# Sequence edits in a nanobody designed against a HicA family toxin

The target was a type II toxin-antitoxin system HicA family toxin from Haloferacales.

Target sequence: MSGPPRDFSGREIVSVLSSFGYRKDRQRGSHAIMKYTNPDTNEVRTVTVPLHDRVKIGTLQSIAEQCGADDFDAWCRWIDEHR

Starting nanobody (VHH), numbered sequentially along the chain: EVQLVESGGGLVQAGGSLRLSCAASGSTSTSIYMRWYRQAPGKQRELVASITIVGITKYVDSVKGRFTISRDNAENTLYLQMNSLKPEDTAVYYCWDRRARFSSTSYWGQGTQVTVSS

Co-folded model of the target and the binder:
Amino acid sequence: MSGPPRDFSGREIVSVLSSFGYRKDRQRGSHAIMKYTNPDTNEVRTVTVPLHDRVKIGTLQSIAEQCGADDFDAWCRWIDEHR
Amino acid sequence: EVQLVESGGGLVQAGGSLRLSCAASGSTSTSIYMRWYRQAPGKQRELVASITIVGITKYVDSVKGRFTISRDNAENTLYLQMNSLKPEDTAVYYCWDRRARFSSTSYWGQGTQVTVSS
């Protein structure tokens, strides 16, 4: 079973997150601060995305963890499918 | 678990309209991403339309301008308004639902038949 692509830009990640309910709360330099408010619980999740053209894999793993993903490959497939 | 039940299908003349509904039960959470698919006899199932939790929609080119996907989060219900129906829209229409972001888990409805006569 082959793995998904892992070559994403920060802008691609921000775009996908926005399509699924995240809002861009602010930008701090080269980083976008994305927030999601769960409509069922009102809990807020914050995800920090560097706006690099190619986000390093360790940073991608950190972003996926911040998103609450339980499977990094599933997170990558989701980003790839919706970019 | 989540059960999806479609309704609103039927027989209609070309140029007519139908409104499909898909009710989700067995979960209190708001769906993250919902789609309509269709499958004509002898054909592969194809995506028709999709809608995100924030209401961003996409459509296959063949239905753009004629079909409108919408959702009611309070009623946990997905809709497809189908106008200007054509015989080539004849298919079983399926509801599809994904409850968790960044997951491969999805749920399918049983389907509802739409038949468009010329």
């Amino acid at each position: 079973m082959s793995g998904p692509p892992r070559d994403f830009s920060g802008r691609e990640i921000v775009s996908v997150l926005s399509s699924f309910g995240y809002r861009k709360d602010r930008q701090r330099g080269s980083h976008a601060i994305m927030k999601y408010t769960n409509p069922d619980t009102n809990e807020v999740r914050t995800v920090t995305v560097p706006l690099h053209d190619r986000v390093k894999i360790g940073t991608l793993q950190s972003i996926a963890e911040q998103c609450g993903a339980d499977d990094f490959d599933a997170w990558c497939r989701w980003i790839d499918e919706h970019r | 678990e989540v059960q999806l039940v479609e309704s609103g299908g039927g027989l209609v003349q070309a140029g007519g309209s139908l409104r499909l509904s898909c009710a989700a039960s067995g979960s209190t959470s708001t769906s993250i991403y919902m789609r309509w698919y269709r499958q004509a006899p002898g054909k592969q199932r194809e995506l028709v339309a999709s809608i995100t939790i924030v209401g961003i929609t996409k459509y296959v080119d063949s239905v753009k301008g004629r079909f409108t996907i919408s959702r009611d989060n309070a009623e946990n219900t997905l809709y497809l308004q189908m106008n200007s129906l054509k015989p080539e829209d004849t298919a079983v229409y399926y509801c599809w639902d994904r409850r968790a972001r960044f997951s491969s888990t999805s749920y399918w409805g049983q389907g509802t038949q739409v038949t468009v006569s010329s």

All structures and outcomes below were computed from predicted complexes, and none was measured.

## 1. Thr30His

With Thr30His installed, the nanobody was predicted to be an inferior binder. Neither the starting design nor this CDR1 variant could be placed reliably on the target, so no contact could explain the difference. The starting design remained the parent sequence.

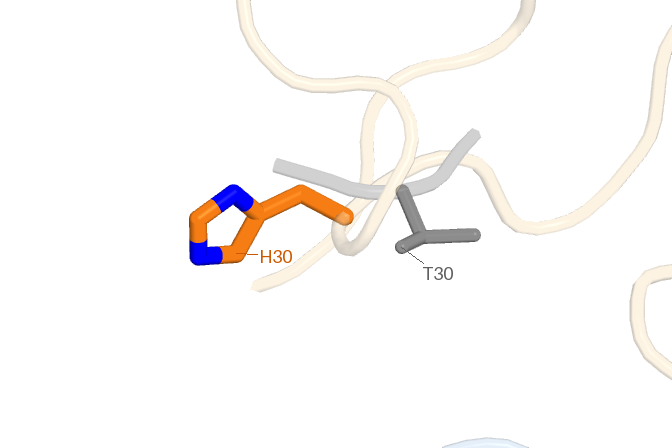
Thr30His, with the old binder superposed on the new pose and no target residue near enough to draw; close-ups show old side chains in gray, new ones in orange and target residues in blue. Each close-up shows one of several predicted models, with close polar atoms joined by dashes; the discussion ignores those that don't recur across predictions.

## 2. Arg101Met

Our model estimated that Arg101Met greatly boosted binding. The previously uncertain complex became well defined, with Met101 of CDR3 lying against the target's Phe20, Tyr22, Tyr36 and Trp78. A flexible, nonpolar side chain probably suited this aromatic cluster better than arginine, whose charge is costly to bury. This design became the parent sequence.

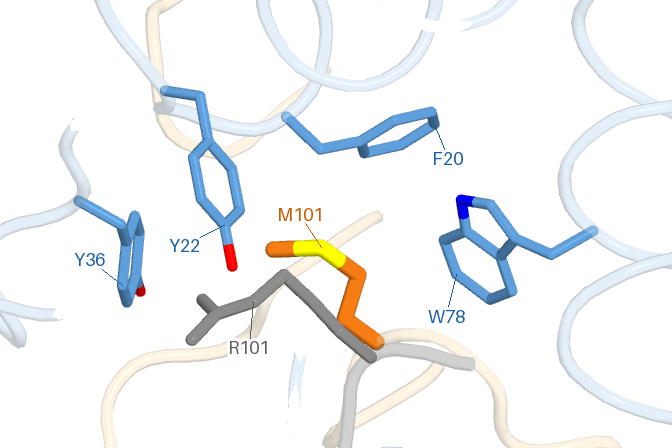
Arg101Met with target residues Phe20, Tyr22, Tyr36 and Trp78.

## 3. Thr30Ala/Thr52Ser/Ala100Leu

Bottom line on Thr30Ala/Thr52Ser/Ala100Leu: much poorer predicted binding. Thr30 had rested on the target's Pro39 and hydrogen-bonded to Asp40 through both backbone and side chain, whereas alanine only grazed Asp40. In CDR2, Ser52 kept the hydrogen bond to the backbone of target Ser19 and the contact with Phe20, but no longer packed against Ser19. Leu100, like alanine, just brushed target Trp78. The lost Asp40 bonds were a plausible cause, although no edit was isolated.

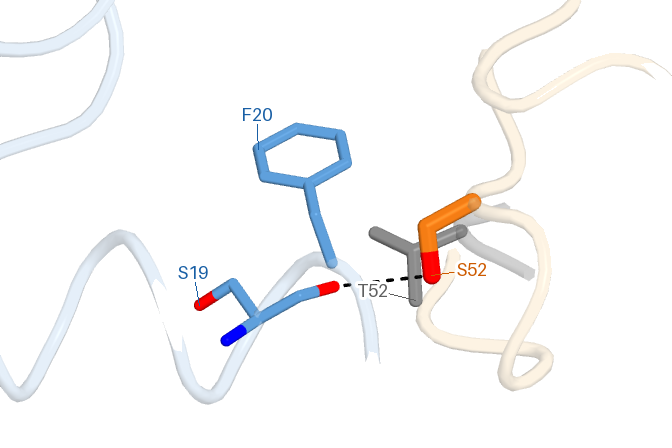
Thr52Ser with target residues Ser19 and Phe20.

## 4. Ile53Gly

The nanobody carrying Ile53Gly was expected to bind more weakly than the parent sequence. Ile53 of CDR2 had leaned on the target's Phe20, while glycine made no lasting contact, and the binder's Met101 also lost its packing against target Trp78. Removing the side chain probably uncovered part of the aromatic patch and may have loosened the loop.

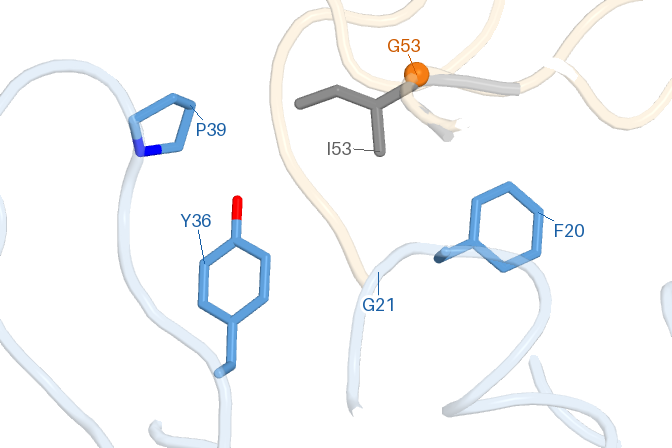
Ile53Gly with target residues Phe20, Gly21, Tyr36 and Pro39.

## 5. Phe102Met

Our model estimated that Phe102Met sharply diminished binding. The CDR3 phenylalanine had sat among the target's helical residues Leu17, Cys67, Trp75 and Trp78. Methionine kept the last three but exchanged Leu17 for Gly68 and Ala69, and the binder's Met101 lost target Tyr36. The pocket appeared to prefer a broad, rigid ring to a flexible chain.

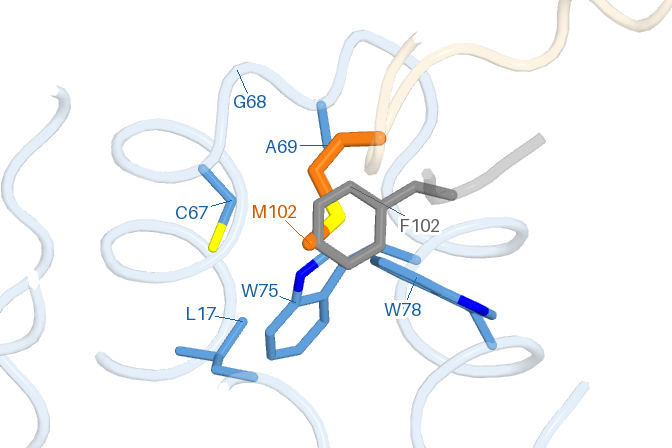
Phe102Met with target residues Leu17, Cys67, Gly68, Ala69, Trp75 and Trp78.

## 6. Arg35Tyr

Bottom line on Arg35Tyr: a large predicted loss of binding. Arg35 of CDR1 had formed a salt bridge with the target's Glu81, which neutral tyrosine could not reproduce. The variant had no dependable docked position, suggesting that the ion pair helped to orient the nanobody.

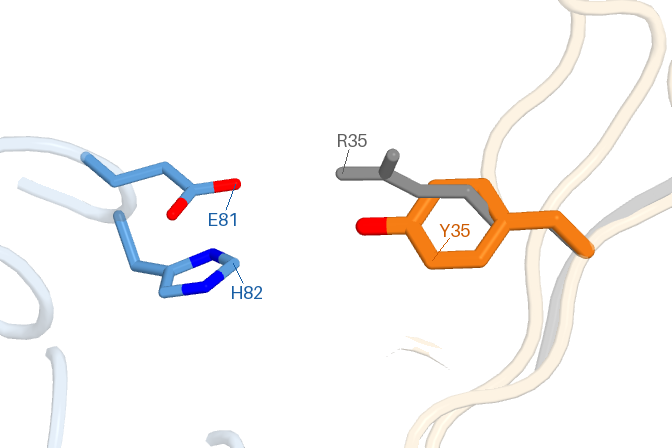
Arg35Tyr, with the variant superposed on the earlier design's pose, beside target residues Glu81 and His82.

## 7. Phe102Ile

With Phe102Ile installed, the nanobody was predicted to be a far inferior binder. The ring's contacts with target Leu17, Cys67, Trp75 and Trp78 gave way to an uncertain binding mode. Isoleucine is hydrophobic but shorter and β-branched. Together with the methionine result, this suggested that hydrophobicity alone did not satisfy the pocket.

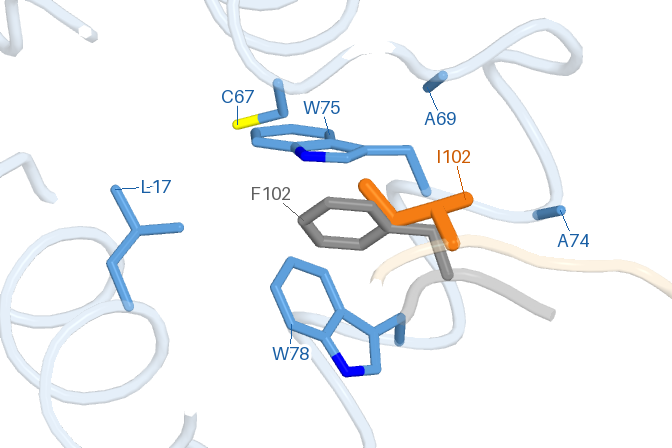
Phe102Ile with target residues Leu17, Cys67, Ala69, Ala74, Trp75 and Trp78.

## 8. Ala100Asp

Our model estimated that Ala100Asp severely weakened binding. Ala100 of CDR3 had only skimmed the target's Trp78, and aspartate made no consistent contact. The binder's Ile32 also came away from target Phe20. These small changes did not fully explain the loss, though a carboxylate next to the hydrophobic Met101 and Phe102 may have been hard to accommodate.

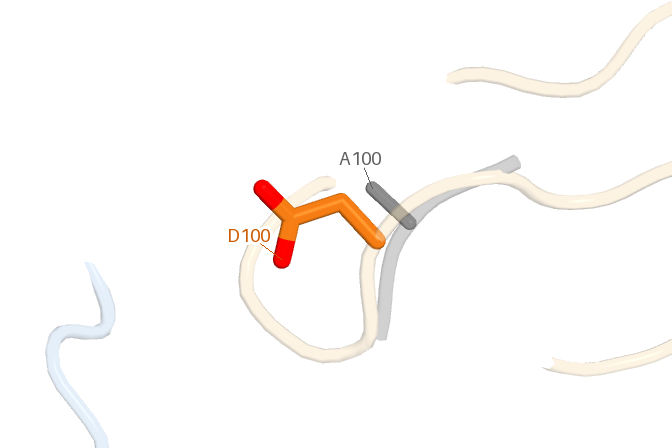
Ala100Asp, with no target residue close enough to be drawn.

## 9. Arg35Glu

Bottom line on Arg35Glu: far poorer computed binding. The edit put a negative charge in place of the salt-bridge partner of target Glu81, and the complex could no longer be modelled with confidence. Repulsion may have contributed, but neutral tyrosine had also fared badly, so loss of the arginine was the simpler explanation.

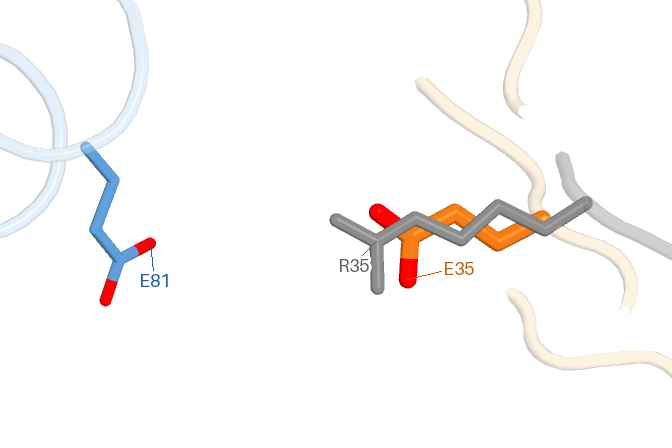
Arg35Glu with target residue Glu81.

## 10. Ile32Val/Gly55Asp/Arg98Gln

With Ile32Val/Gly55Asp/Arg98Gln installed, the nanobody was predicted to be a superior binder. Val32 of CDR1 retained the packing against target Phe20 and Trp78, and Gln98 of CDR3 lay on Trp78 as arginine had. Position 55 in CDR2 made no persistent contact before or after, and the binder's Thr52 stopped packing against target Ser19. The contacts did not account for the gain, and no single edit could be credited. All three were carried into the new parent sequence.

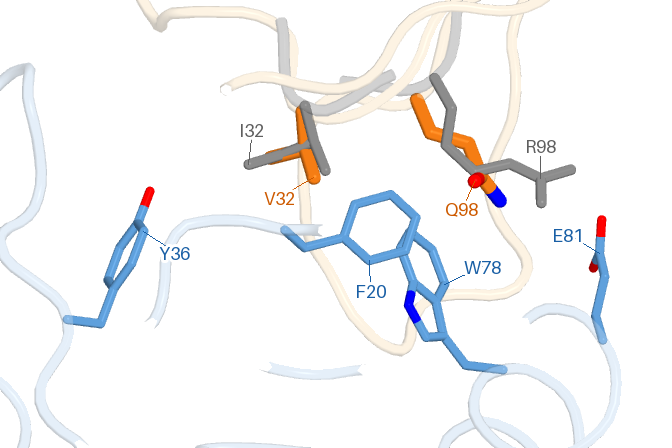
Ile32Val and Arg98Gln with target residues Phe20, Tyr36, Trp78 and Glu81.

## 11. Thr52Asn

Our model estimated that Thr52Asn left binding essentially unchanged. Like threonine, asparagine hydrogen-bonded to the backbone of target Ser19 and rested against Phe20, although the binder's Met101 lost target Tyr22. The position seemed to tolerate another small polar residue that supplied the same bond. The parent sequence kept Thr52.

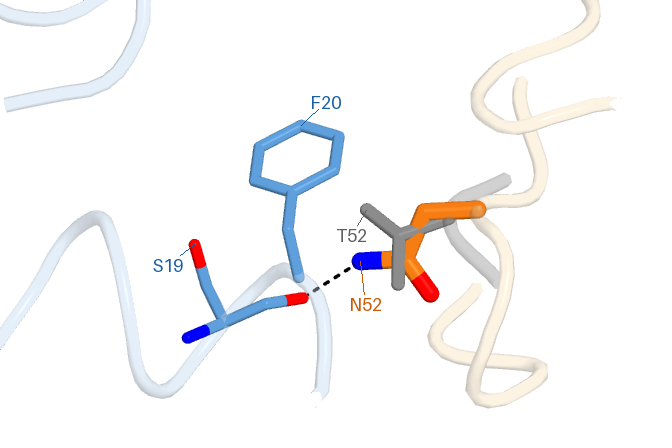
Thr52Asn with target residues Ser19 and Phe20.

## 12. Ser29Ala/Val32Thr/Ser103Gly

Bottom line on Ser29Ala/Val32Thr/Ser103Gly: much weaker predicted binding. Binder positions 29 and 103 remained in marginal contact with target Asp40 and Trp78, respectively. The visible change was at position 32, where valine had packed against target Phe20 and Trp78 and threonine scarcely reached them. A hydroxyl may have suited those rings poorly, or glycine may have made CDR3 more mobile, but the effects could not be separated.

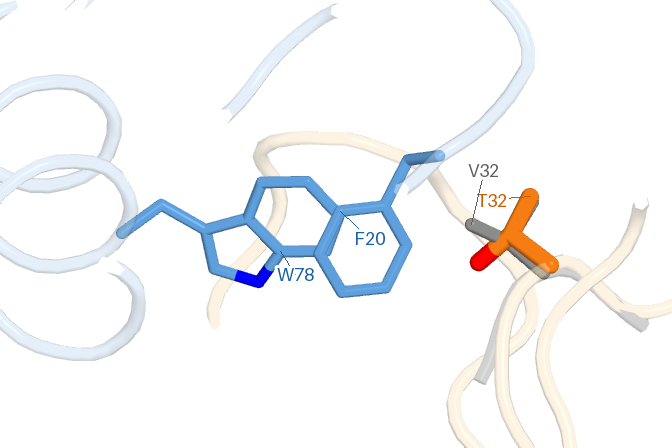
Val32Thr with target residues Phe20 and Trp78.

## 13. Thr28His/Thr30Ser/Phe102Ile

The design bearing Thr28His/Thr30Ser/Phe102Ile was expected to be a far inferior binder. His28 of CDR1, like threonine, only grazed target Asp40. Ser30 kept both hydrogen bonds to Asp40 but lost the packing on Pro39. Ile102 exchanged target Leu17 for Ala69, while the binder's Val32 lost Phe20 and Trp78, and Gln98 lost Trp78. Phe102Ile had been very damaging alone and was the likeliest cause, though the other edits could have contributed.

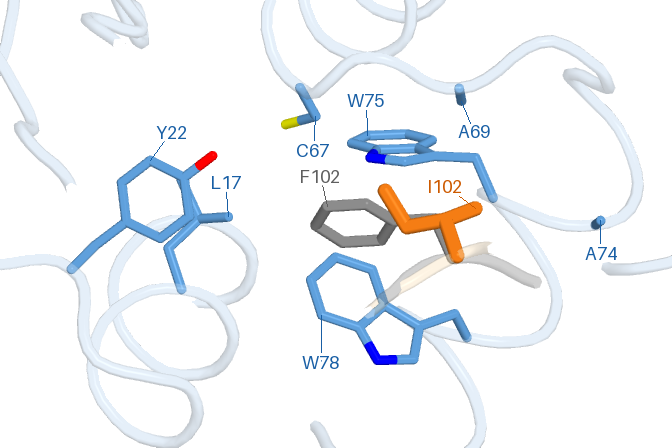
Phe102Ile with target residues Leu17, Tyr22, Cys67, Ala69, Ala74, Trp75 and Trp78.

## 14. Ser104Asp

Our model estimated that Ser104Asp boosted binding. Ser104 of CDR3 had made no stable contact, whereas aspartate formed a salt bridge with the target's helical Arg77. It also lay near the like-charged target Asp71, but the attraction apparently outweighed that repulsion. This design became the parent sequence.

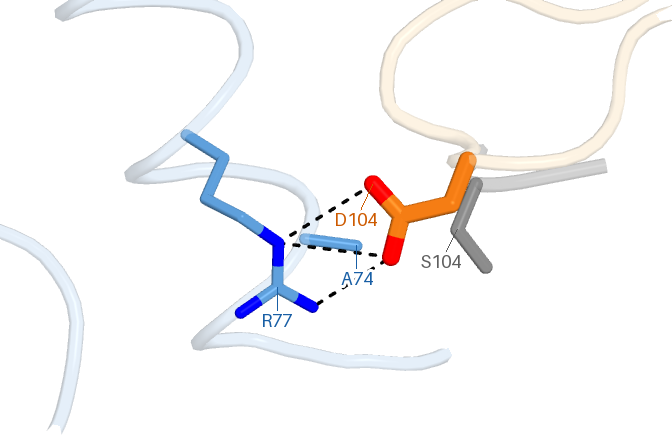
Ser104Asp with target residues Ala74 and Arg77.

## 15. Tyr33Arg

Bottom line on Tyr33Arg: a large drop in predicted binding. Tyr33 of CDR1 had packed against target Phe20 and His82. Arginine kept both and added contact with Trp78, a salt bridge to Glu81 and a hydrogen bond to His82, so the contacts alone did not explain the result. Burying a charge beside aromatic rings, or competing with the binder's Arg35 for Glu81, may have cost more than the new bonds returned.

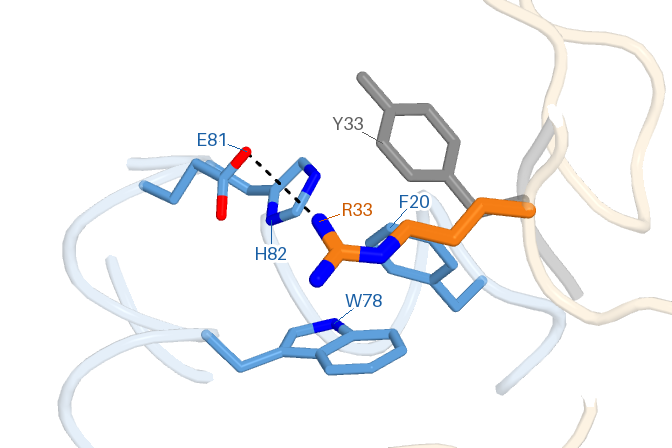
Tyr33Arg with target residues Phe20, Trp78, Glu81 and His82.

## 16. Val32Ile/Gln98Leu/Phe102Ile

With Val32Ile/Gln98Leu/Phe102Ile installed, the nanobody was predicted to bind far more weakly. In the parent sequence, Val32 had lightly touched target Phe20 and Trp78, Gln98 had lain on Trp78, and Phe102 had filled its pocket. The variant could not be positioned reliably. This matched the behavior of Phe102Ile alone and revealed little about the other edits.

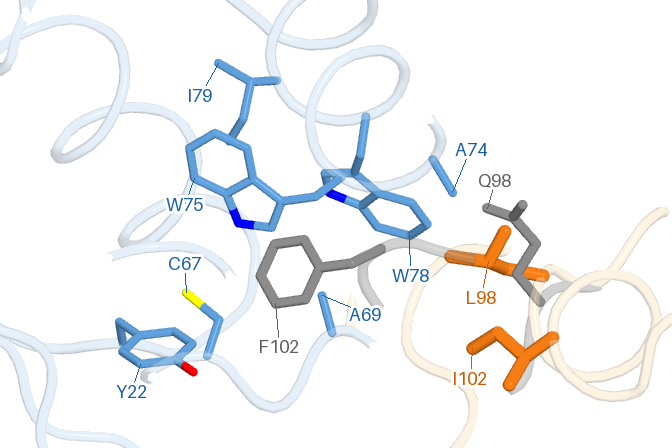
Phe102Ile and Gln98Leu, with the variant superposed on the earlier design's pose, among target residues Tyr22, Cys67, Ala69, Ala74, Trp75, Trp78 and Ile79.

## 17. Asp55Gly/Ile56Val/Asp104Ser

Our model estimated that Asp55Gly/Ile56Val/Asp104Ser diminished binding. Ser104 gave up the salt bridge to target Arg77. In CDR2, Val56 barely reached target Ser19, against which isoleucine had packed, and the binder's Val54 shifted from Ser19 to Gly21. Position 55 still made no lasting contact. The loss agreed with the earlier benefit of Asp104, although the CDR2 edits may have added to it. The parent sequence was retained.

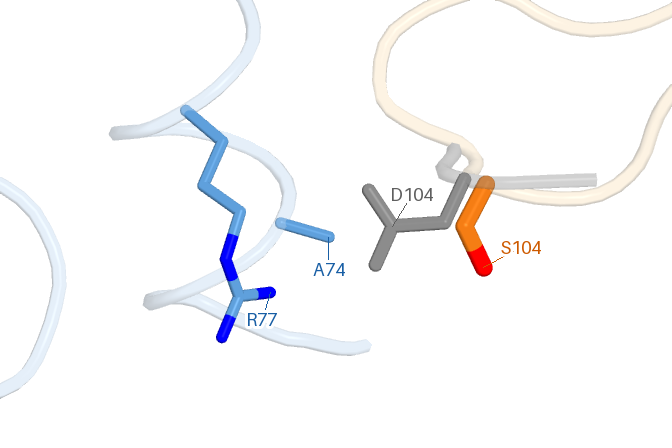
Asp104Ser with target residues Ala74 and Arg77.

## Final design and the preferences of the target

Design 14 was the best overall, carrying Ile32Val/Gly55Asp/Arg98Gln/Arg101Met/Ser104Asp. It had a confidently modelled interface and was predicted to bind far better than the starting nanobody.

Final sequence: EVQLVESGGGLVQAGGSLRLSCAASGSTSTSVYMRWYRQAPGKQRELVASITIVDITKYVDSVKGRFTISRDNAENTLYLQMNSLKPEDTAVYYCWDQRAMFSDTSYWGQGTQVTVSS

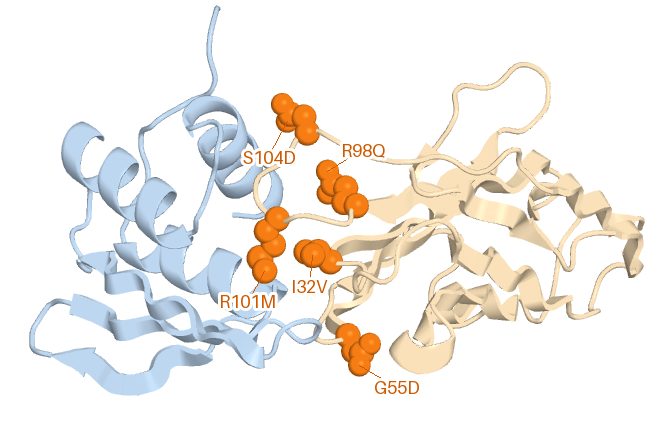
The final complex, with the target in pale blue, the binder in pale orange and side chains that differ from the start as orange spheres.

The predictions favored a hydrophobic core around the target's Phe20 and Trp78. The binder's Met101 supplied a flexible nonpolar chain for the aromatic cluster, and Phe102 supplied a ring for the pocket formed by target Leu17, Cys67, Trp75 and Trp78. Aromatic Tyr33 and aliphatic Ile53 covered target Phe20, with Val32 nearby and Gln98 against target Trp78.

At the rim, the predictions favored complementary charges, with the binder's Arg35 facing Glu81 and its Asp104 facing Arg77. Small polar residues provided hydrogen bonds, from Thr30 to target Asp40 and from threonine or asparagine at position 52 to the backbone of target Ser19, a residue also covered by the binder's Val54 and Ile56.

The predictions disfavored replacing Phe102 with a nonaromatic hydrophobe, losing the positive charge at position 35, removing the side chain at 53, and placing arginine at 33 or aspartate at 100. Additional contacts did not ensure better predicted binding, and new charges appeared most useful at the edge of the hydrophobic core, opposite an unpaired target charge.